# Side-chain swaps in a nanobody against an addiction module antidote protein

The starting design was a 120-residue nanobody (VHH), modelled with its three CDR loops against a largely helical patch of the addiction module antidote protein from Enterobacterales. All structures and outcomes here were computed rather than measured, and real binding may differ.

Target sequence: MKMNKTKEVNSVAANGNFSRSVDHDAAMIAELRADPDYAEIYLQTALEDIYEEGGIPSFLTALRRVVEARGGIGEISKKSGLSRQQLYKTLSESGNPTLSTLTEITRAAGVRLTSSIHI

Starting nanobody: EVQLVESGGGVVQPGRSLRLSCAASGFTFSSYDMHWVRQAPGKGLEWIGNIDIWGSTKYNPSLKSLVTISRDDSTNTLYLQMNSLRAEDTAIYYCARDDVDSKDVVYDQWGKGTLVTVSS

Structure prediction before any mutation:
């Protein structure tokens, strides 16, 4: 039986967990969820390392983890106005977000895209 | 051409566990969020939970301790593990594909459903 409910939106409970082959991703997401201030520091640290080899993909991975900690792809999609397809593409290892897109994502996640740069 | 086929339903005794499968074909399974939804006799649809393409799960709070959703993208299969089954878990269980083109949940493909009957 097929249901054509393109105009109907089911209630979606917020909260999820993923088990990858090594589970380290889930542990990091749990820590970020438990400590909101840490999520911002975590993302800022990844930004400081962006010039290192693999820095951009690593930063996008960190941002994905923050998105998962702050309500997940569906919640961030609603708050940012970006579709989940756009978010999945943007936050992939090969993603290439614009600065505007990064700002929309970080604003929706409730974190600031800034760096703790020492003088 | 897009198909979702649930299996693993049947008659089980209260307190037992059951694992349902949903075999997907005709689309790139790894690119879609997937959901489990059930419908008890004479009742409306009840969302059980979902798993996104990153593997993150969310559950209906009333069922959270009783169910686990997983996916295996290498075999195009979605799973629902149900534990400590009760008579009120008797329902037709559906898997559904989530159209991730929008920020809202839109179920654009459904399976035929598999019946689970919990009775002594």
């Amino acid at each position: 039986m097929k249901m054509n409910k393109t105009k109907e939106v089911n209630s979606v409970a917020a909260n999820g967990n993923f088990s990858r082959s090594v589970d380290h991703d889930a542990a990091m997401i749990a820590e970020l969820r438990a400590d909101p201030d840490y999520a911002e520091i975590y993302l800022q640290t990844a930004l400081e390392d962006i010039y290192e080899e693999g820095g951009i993909p690593s930063f996008l991975t960190a941002l994905r983890r923050v998105v998962e900690a702050r309500g997940g792809i569906g919640e961030i999609s609603k708050k940012s106005g970006l579709s989940r397809q756009q978010l999945y593409k943007t936050l992939s290892e090969s993603g290439n977000p614009t600065l505007s897109t990064l700002t929309e994502i970080t604003r929706a996640a409730g974190v600031r895209l800034t760096s703790s740069i020492h003088i | 051409e897009v198909q979702l086929v649930e299996s693993g339903g049947g008659v089980v005794q209260p307190g037992r566990s059951l694992r349902l499968s949903c075999a997907a074909s005709g689309f790139t399974f790894s690119s879609y969020d997937m959901h489990w939804v059930r419908q008890a006799p004479g009742k409306g649809l009840e969302w059980i939970g979902n798993i996104d393409i990153w593997g993150s799960t969310k559950y209906n709070p009333s069922l959270k301790s009783l169910v686990t959703i997983s996916r295996d993208d290498s075999t195009n299969t979605l799973y629902l593990q149900m534990n400590s089954l009760r008579a009120e878990d008797t329902a037709i269980y559906y898997c559904a594909r989530d159209d991730v083109d929008s920020k809202d949940v839109v179920y654009d493909q459904w399976g035929k459903g598999t019946l689970v009957t919990v009775s002594s």

Numbering is sequential along each chain and follows no antibody scheme. In CDR2, W54 lay against the target's R64, V67, E68, I73, Y88 and L91, while I53 leaned on target Y88. The nanobody's D52 sat near the like charge of target E68, and its K58 hydrogen-bonded to the backbone of target G71.

D33 in CDR1 and D98 in CDR3 formed salt bridges with target R84, and D33 also touched and hydrogen-bonded to target Y88. The nanobody backbone at D99, S102 and D104 made further hydrogen bonds to that arginine. Alongside, V100 rested on target R84 and Q85, and K103 on target S77 and G81. This design was the first baseline, the running best against which a variant was compared.

## Round 1: W54D

Aspartate replaced the CDR2 tryptophan that spanned the target surface from R64 to L91. The swap was predicted to be severely damaging, and the nanobody could no longer be placed reliably. A small charged group probably could not cover the nonpolar surface of target V67, I73 and L91, and target E68 may have repelled it.

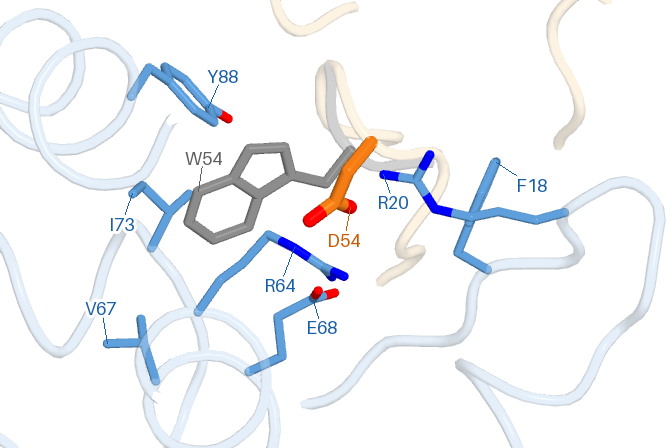
W54D laid onto the baseline pose, with the old side chain gray, the new one orange and target residues, including V67, E68, I73 and Y88, blue. These views use one predicted model apiece and draw its polar contacts as dashes; some don't hold up in repeat predictions, and the text doesn't count them.

## Round 2: D33F and V100A

D33, which linked target R84 and Y88, became phenylalanine, while V100, lying on target R84 and Q85, shrank to alanine. Together they were predicted to be highly damaging, leaving no dependable binding mode. The lost charge, the reduced packing or both could have been responsible.

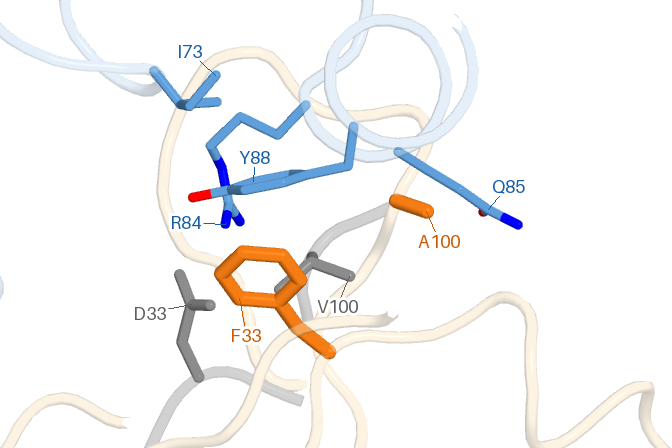
D33F and V100A beside target I73, R84, Q85 and Y88.

## Round 3: D98Y

Tyrosine took the place of D98, the CDR3 salt-bridge partner of target R84. This change was predicted to be very damaging, and the geometry of the complex became uncertain. A bulky neutral ring presumably made a poor substitute for a compact carboxylate beside the arginine.

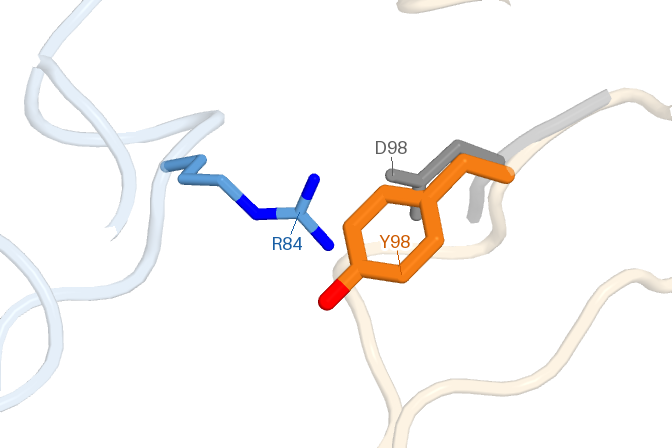
D98Y superimposed on the baseline pose, with target R84.

## Round 4: K103H

The CDR3 lysine resting on target S77 and G81 was changed to histidine. The swap was predicted to be tolerated, with no clear gain or loss, so the baseline stayed. The nanobody shifted, and H103 met target G81 and L82. The lysine's full positive charge seemed dispensable here.

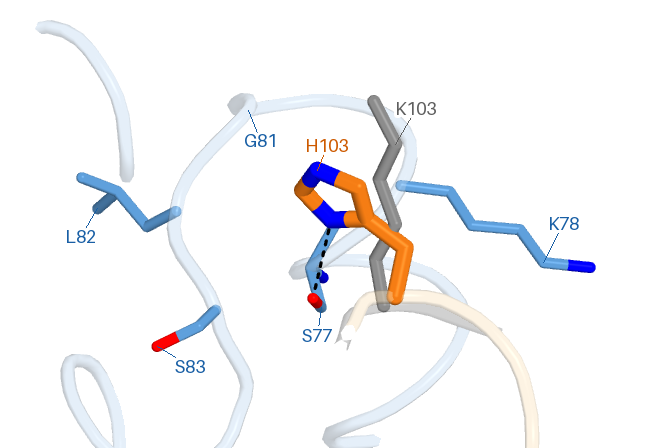
K103H with target S77, K78, G81, L82 and S83.

## Round 5: V106Q

V106 in CDR3, which had no consistent contact with the target, became glutamine. The predicted effect was neutral, and the swap was not kept. Although the pose moved, Q106 found no lasting partner either, as might be expected for a position outside the interface.

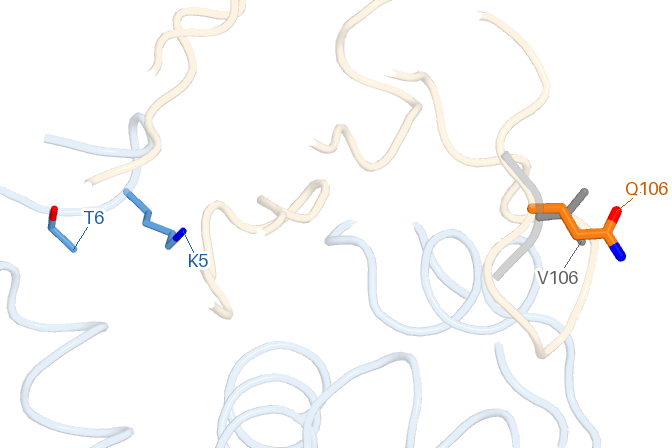
V106Q with target K5 and T6.

## Round 6: D98K and S102R

Both swaps involved partners of target R84: D98 paired with its charge, and S102 bonded to it through the backbone. The combination was predicted to be severely damaging, and no trustworthy pose emerged. Placing lysine and arginine beside a target arginine probably turned attraction into repulsion, though their separate effects were unresolved.

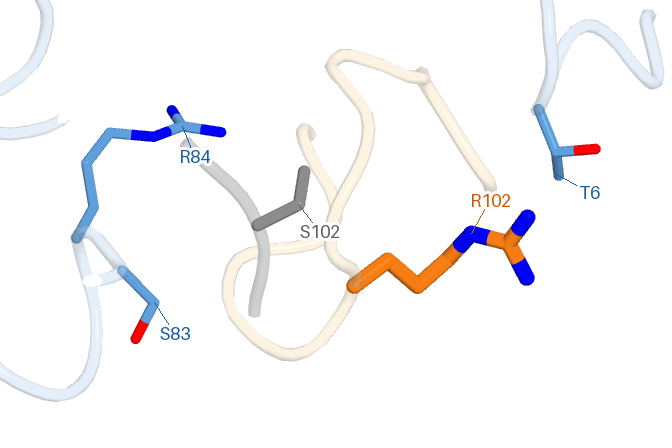
S102R overlaid on the baseline pose, with target T6, S83 and R84.

## Round 7: D99T and V105W

In CDR3, threonine replaced D99, whose backbone hydrogen-bonded to target R84, and tryptophan replaced V105, which only grazed that residue. The pair was predicted to be advantageous, and both swaps entered the baseline.

In the adjusted pose, T99 had no persistent target contact and W105 still only brushed the arginine. The nanobody's S102 gained a backbone-to-backbone hydrogen bond with target R84, while V100 stopped packing against target Q85. The benefit may have come from a resettling of the loop, but the new side chains' contacts did not explain it, and neither swap could be credited alone.

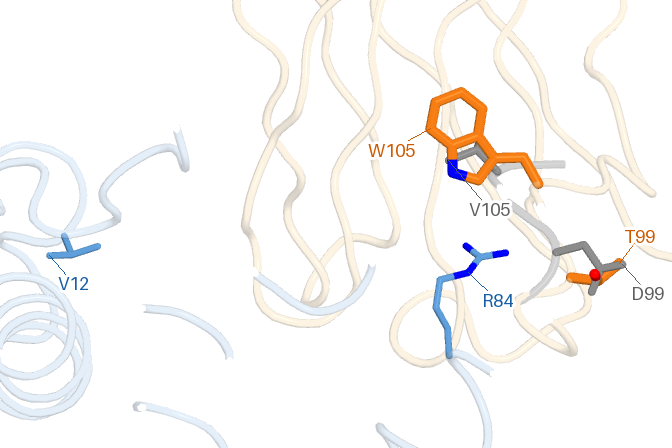
D99T and V105W with target V12 and R84.

## Round 8: W54F

W54, still covering target R64, V67, E68, I73, Y88 and L91, was exchanged for phenylalanine. The smaller ring was predicted to be damaging, and tryptophan stayed. F54 kept the rest of that patch but no longer reached V67 or E68. As the nanobody shifted, D52 lost its packing against target I73 and I53 lost a backbone hydrogen bond to target Y88, both present in the baseline. Phenylalanine apparently offered suitable chemistry over too small an area.

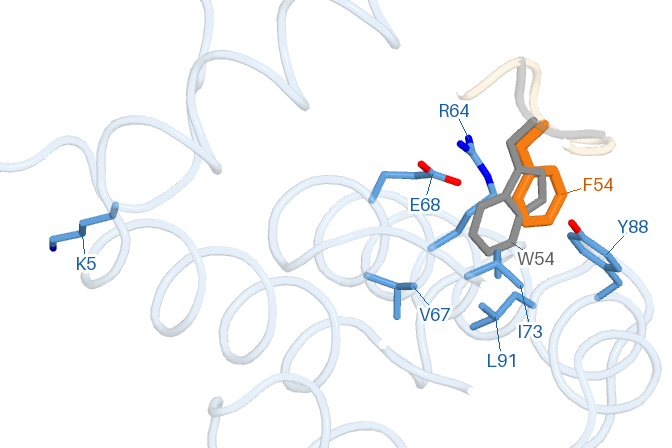
W54F among target R64, V67, E68, I73, Y88 and L91.

## Round 9: V100Y

V100, which now packed against target R84 and shared a main-chain hydrogen bond with target Q85, became tyrosine. The prediction was of a strongly damaging change, with no well-defined complex. The large ring may not have fitted where the two backbones approached so closely.

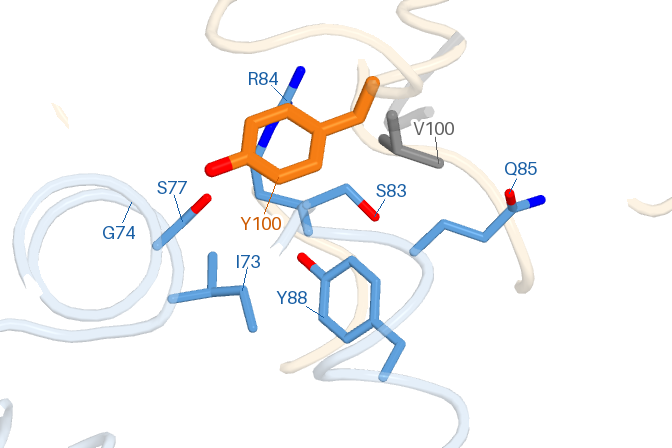
V100Y laid onto the baseline pose, near target I73, S77, R84, Q85 and Y88.

## Round 10: W54P and K103T

Proline replaced W54 on the patch around target I73, and threonine replaced K103, which by now lay against target S77 and K78. This variant was predicted to be severely damaging and could not be positioned with confidence. Loss of the indole was the likelier cause, given the earlier swaps at 54, although K103T was never tested alone.

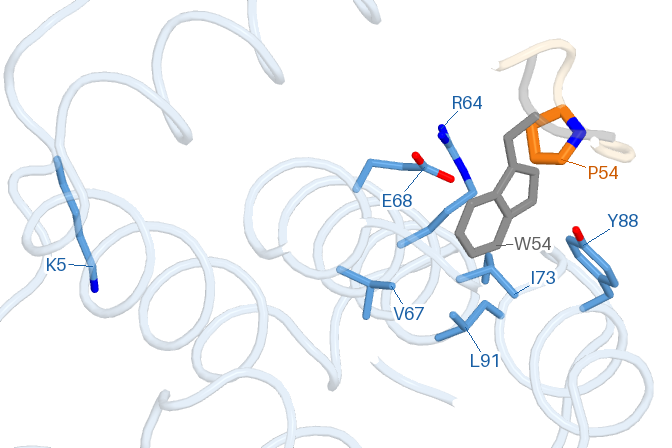
W54P with target R64, V67, E68, I73, Y88 and L91.

## Round 11: D33F and G55L

D33, the partner of target R84 and Y88, again became phenylalanine, this time with leucine at G55, a CDR2 residue without regular target contact. The pair was predicted to be highly damaging, and its placement was unreliable. Both variants carrying D33F had now fared badly, which suggested a need for the carboxylate. Neither isolated it, however, and replacing glycine could itself have strained CDR2.

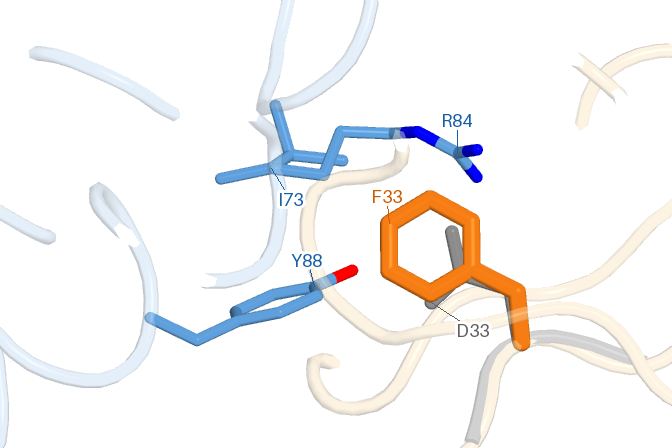
D33F superimposed on the baseline pose, with target I73, R84 and Y88.

## Round 12: K103P

The lysine lying against target S77 and K78 was swapped for proline. This was predicted to be advantageous, and it joined D99T and V105W in the baseline.

P103 touched the same target residues in a shifted pose. The backbone hydrogen bond from I53 to target Y88 disappeared, as did the backbone-to-backbone bond between S102 and target R84, so the contacts alone did not account for the gain. Proline restricts backbone rotation and may have steadied CDR3 in a shape suited to the target. Removing a positive charge near target K78 might also have helped, although histidine had brought no gain on the earlier baseline.

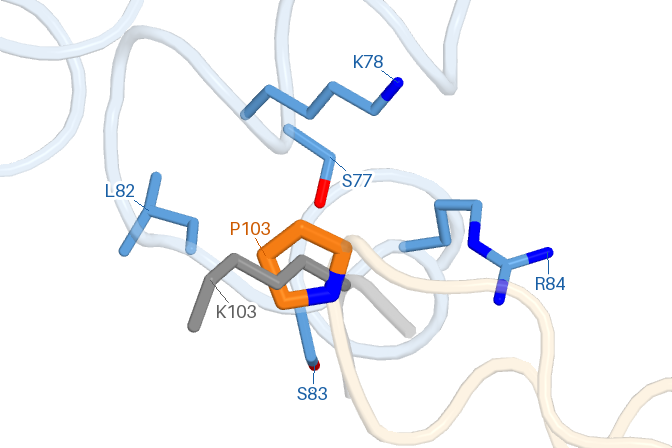
K103P beside target S77, K78, L82, S83 and R84.

## Round 13: D98Q and D101T

Glutamine replaced D98, salt-bridged to target R84, and threonine replaced D101, which only skimmed target S83 and Q85. Removing both acids was predicted to be very damaging, and no credible pose remained. Glutamine can hydrogen-bond but cannot balance an arginine's charge, which offered one explanation, though D101T may have contributed too.

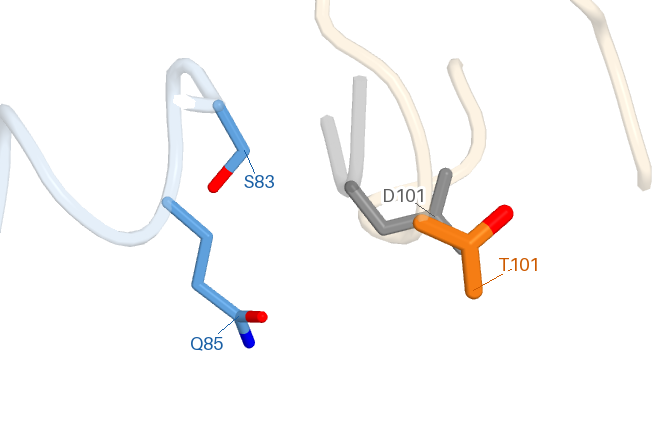
D101T overlaid on the baseline pose, with target S83 and Q85.

## Round 14: I53V

I53, the CDR2 residue leaning on target Y88, was shortened by one carbon to valine. The trim was predicted to be advantageous and was carried forward. With the pose adjusted, V53 kept the packing and regained the backbone hydrogen bond to that tyrosine. The smaller side chain plausibly let the backbone approach more favorably while preserving a nonpolar contact.

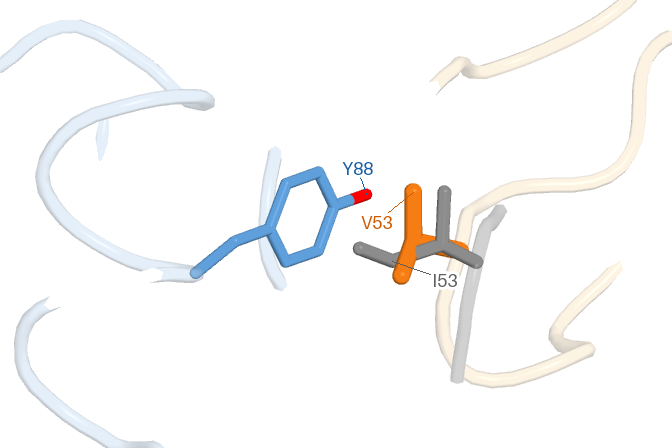
I53V next to target Y88.

## Round 15: D101V

D101, in only glancing contact with target S83 and Q85, was changed to valine. On its own this swap was predicted to be severely damaging, leaving the binding mode unresolved. Such light contacts did not explain so large an effect. Aspartate may have supported a CDR3 turn that β-branched residues such as valine and threonine disfavor, or its charge may have complemented this basic part of the target.

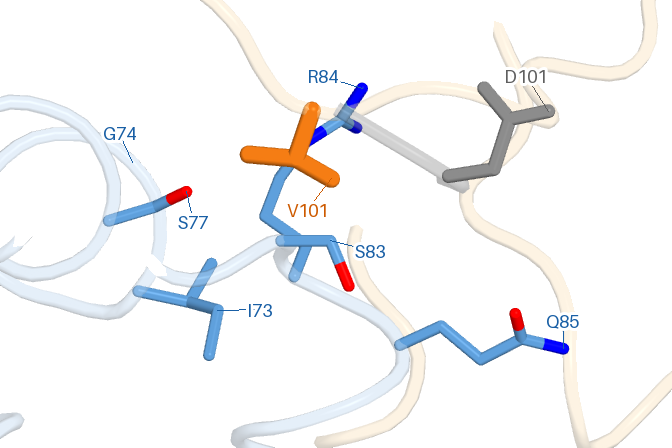
D101V laid onto the baseline pose, near target S77, S83, R84 and Q85.

## Round 16: D98E

D98 was lengthened to glutamate, retaining the charge that paired with target R84. Even this conservative swap was predicted to be strongly damaging, and it yielded no reliable complex. Charge alone therefore seemed insufficient, and the carboxylate probably had to sit at aspartate's shorter reach.

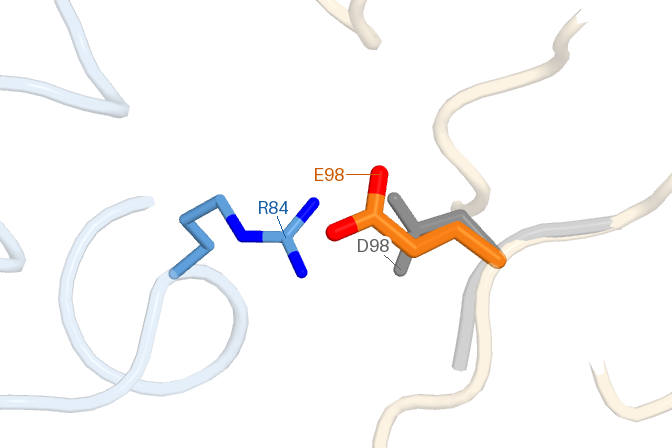
D98E superimposed on the baseline pose, with target R84.

## Round 17: W54H

Histidine replaced the tryptophan lying across target R64, V67, E68, I73, Y88 and L91. The change was predicted to be highly damaging, with no convincing placement, and the baseline stood. Histidine is smaller than tryptophan and more polar than phenylalanine, so it likely supplied neither the area nor the hydrophobicity this patch favored.

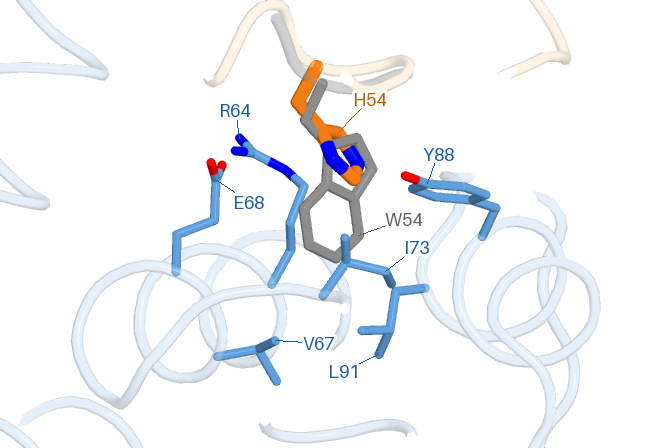
W54H overlaid on the baseline pose, among target R64, V67, E68, I73, Y88 and L91.

## The design with I53V, D99T, K103P and V105W

The best-ranked variant was the baseline from round 14. Taken together, its four swaps were predicted to be strongly advantageous relative to the start, and its interface was modelled with confidence.

Final nanobody: EVQLVESGGGVVQPGRSLRLSCAASGFTFSSYDMHWVRQAPGKGLEWIGNIDVWGSTKYNPSLKSLVTISRDDSTNTLYLQMNSLRAEDTAIYYCARDTVDSPDWVYDQWGKGTLVTVSS

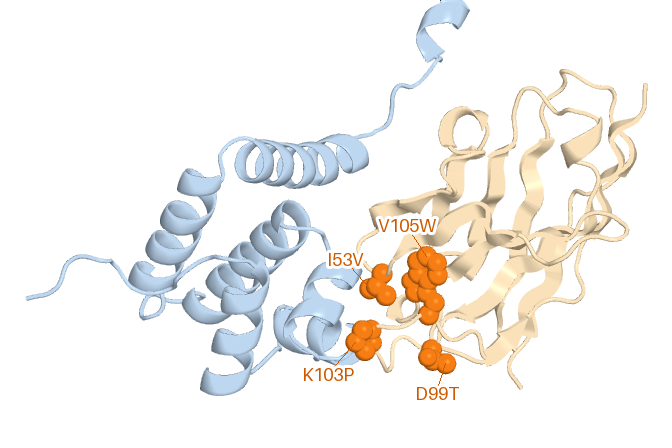
The whole final complex, with the target pale blue, the nanobody pale orange and the side chains changed by I53V, D99T, K103P and V105W as orange spheres.

## What this target wants from a binder

The predictions favored a binder that both covered the patch around target I73 and Y88 and enclosed target R84. The patch called for a broad, largely nonpolar aromatic at nanobody position 54, where tryptophan ranked above phenylalanine and far above histidine or aspartate. Next door at 53, valine suited target Y88 better than isoleucine.

Around target R84, the favored arrangement combined aspartates at nanobody positions 33 and 98 with backbone hydrogen bonds from S102 and D104. The case was firmest for D98, which even glutamate could not replace, whereas D33 was only changed alongside other residues. A compact valine at 100 packed against target R84 and Q85 in the final model and bonded to the Q85 backbone.

Elsewhere in CDR3, the predictions preferred aspartate at 101, proline at 103 and the pairing of T99 with W105, possibly for their effects on loop shape, while position 106 accepted glutamine. They argued against shrinking residue 54, putting a bulky ring at 100, or replacing the acids around target R84 with neutral or basic side chains. They also cautioned against treating a residue such as the nanobody's D101 as free to change merely because it hardly touched the target.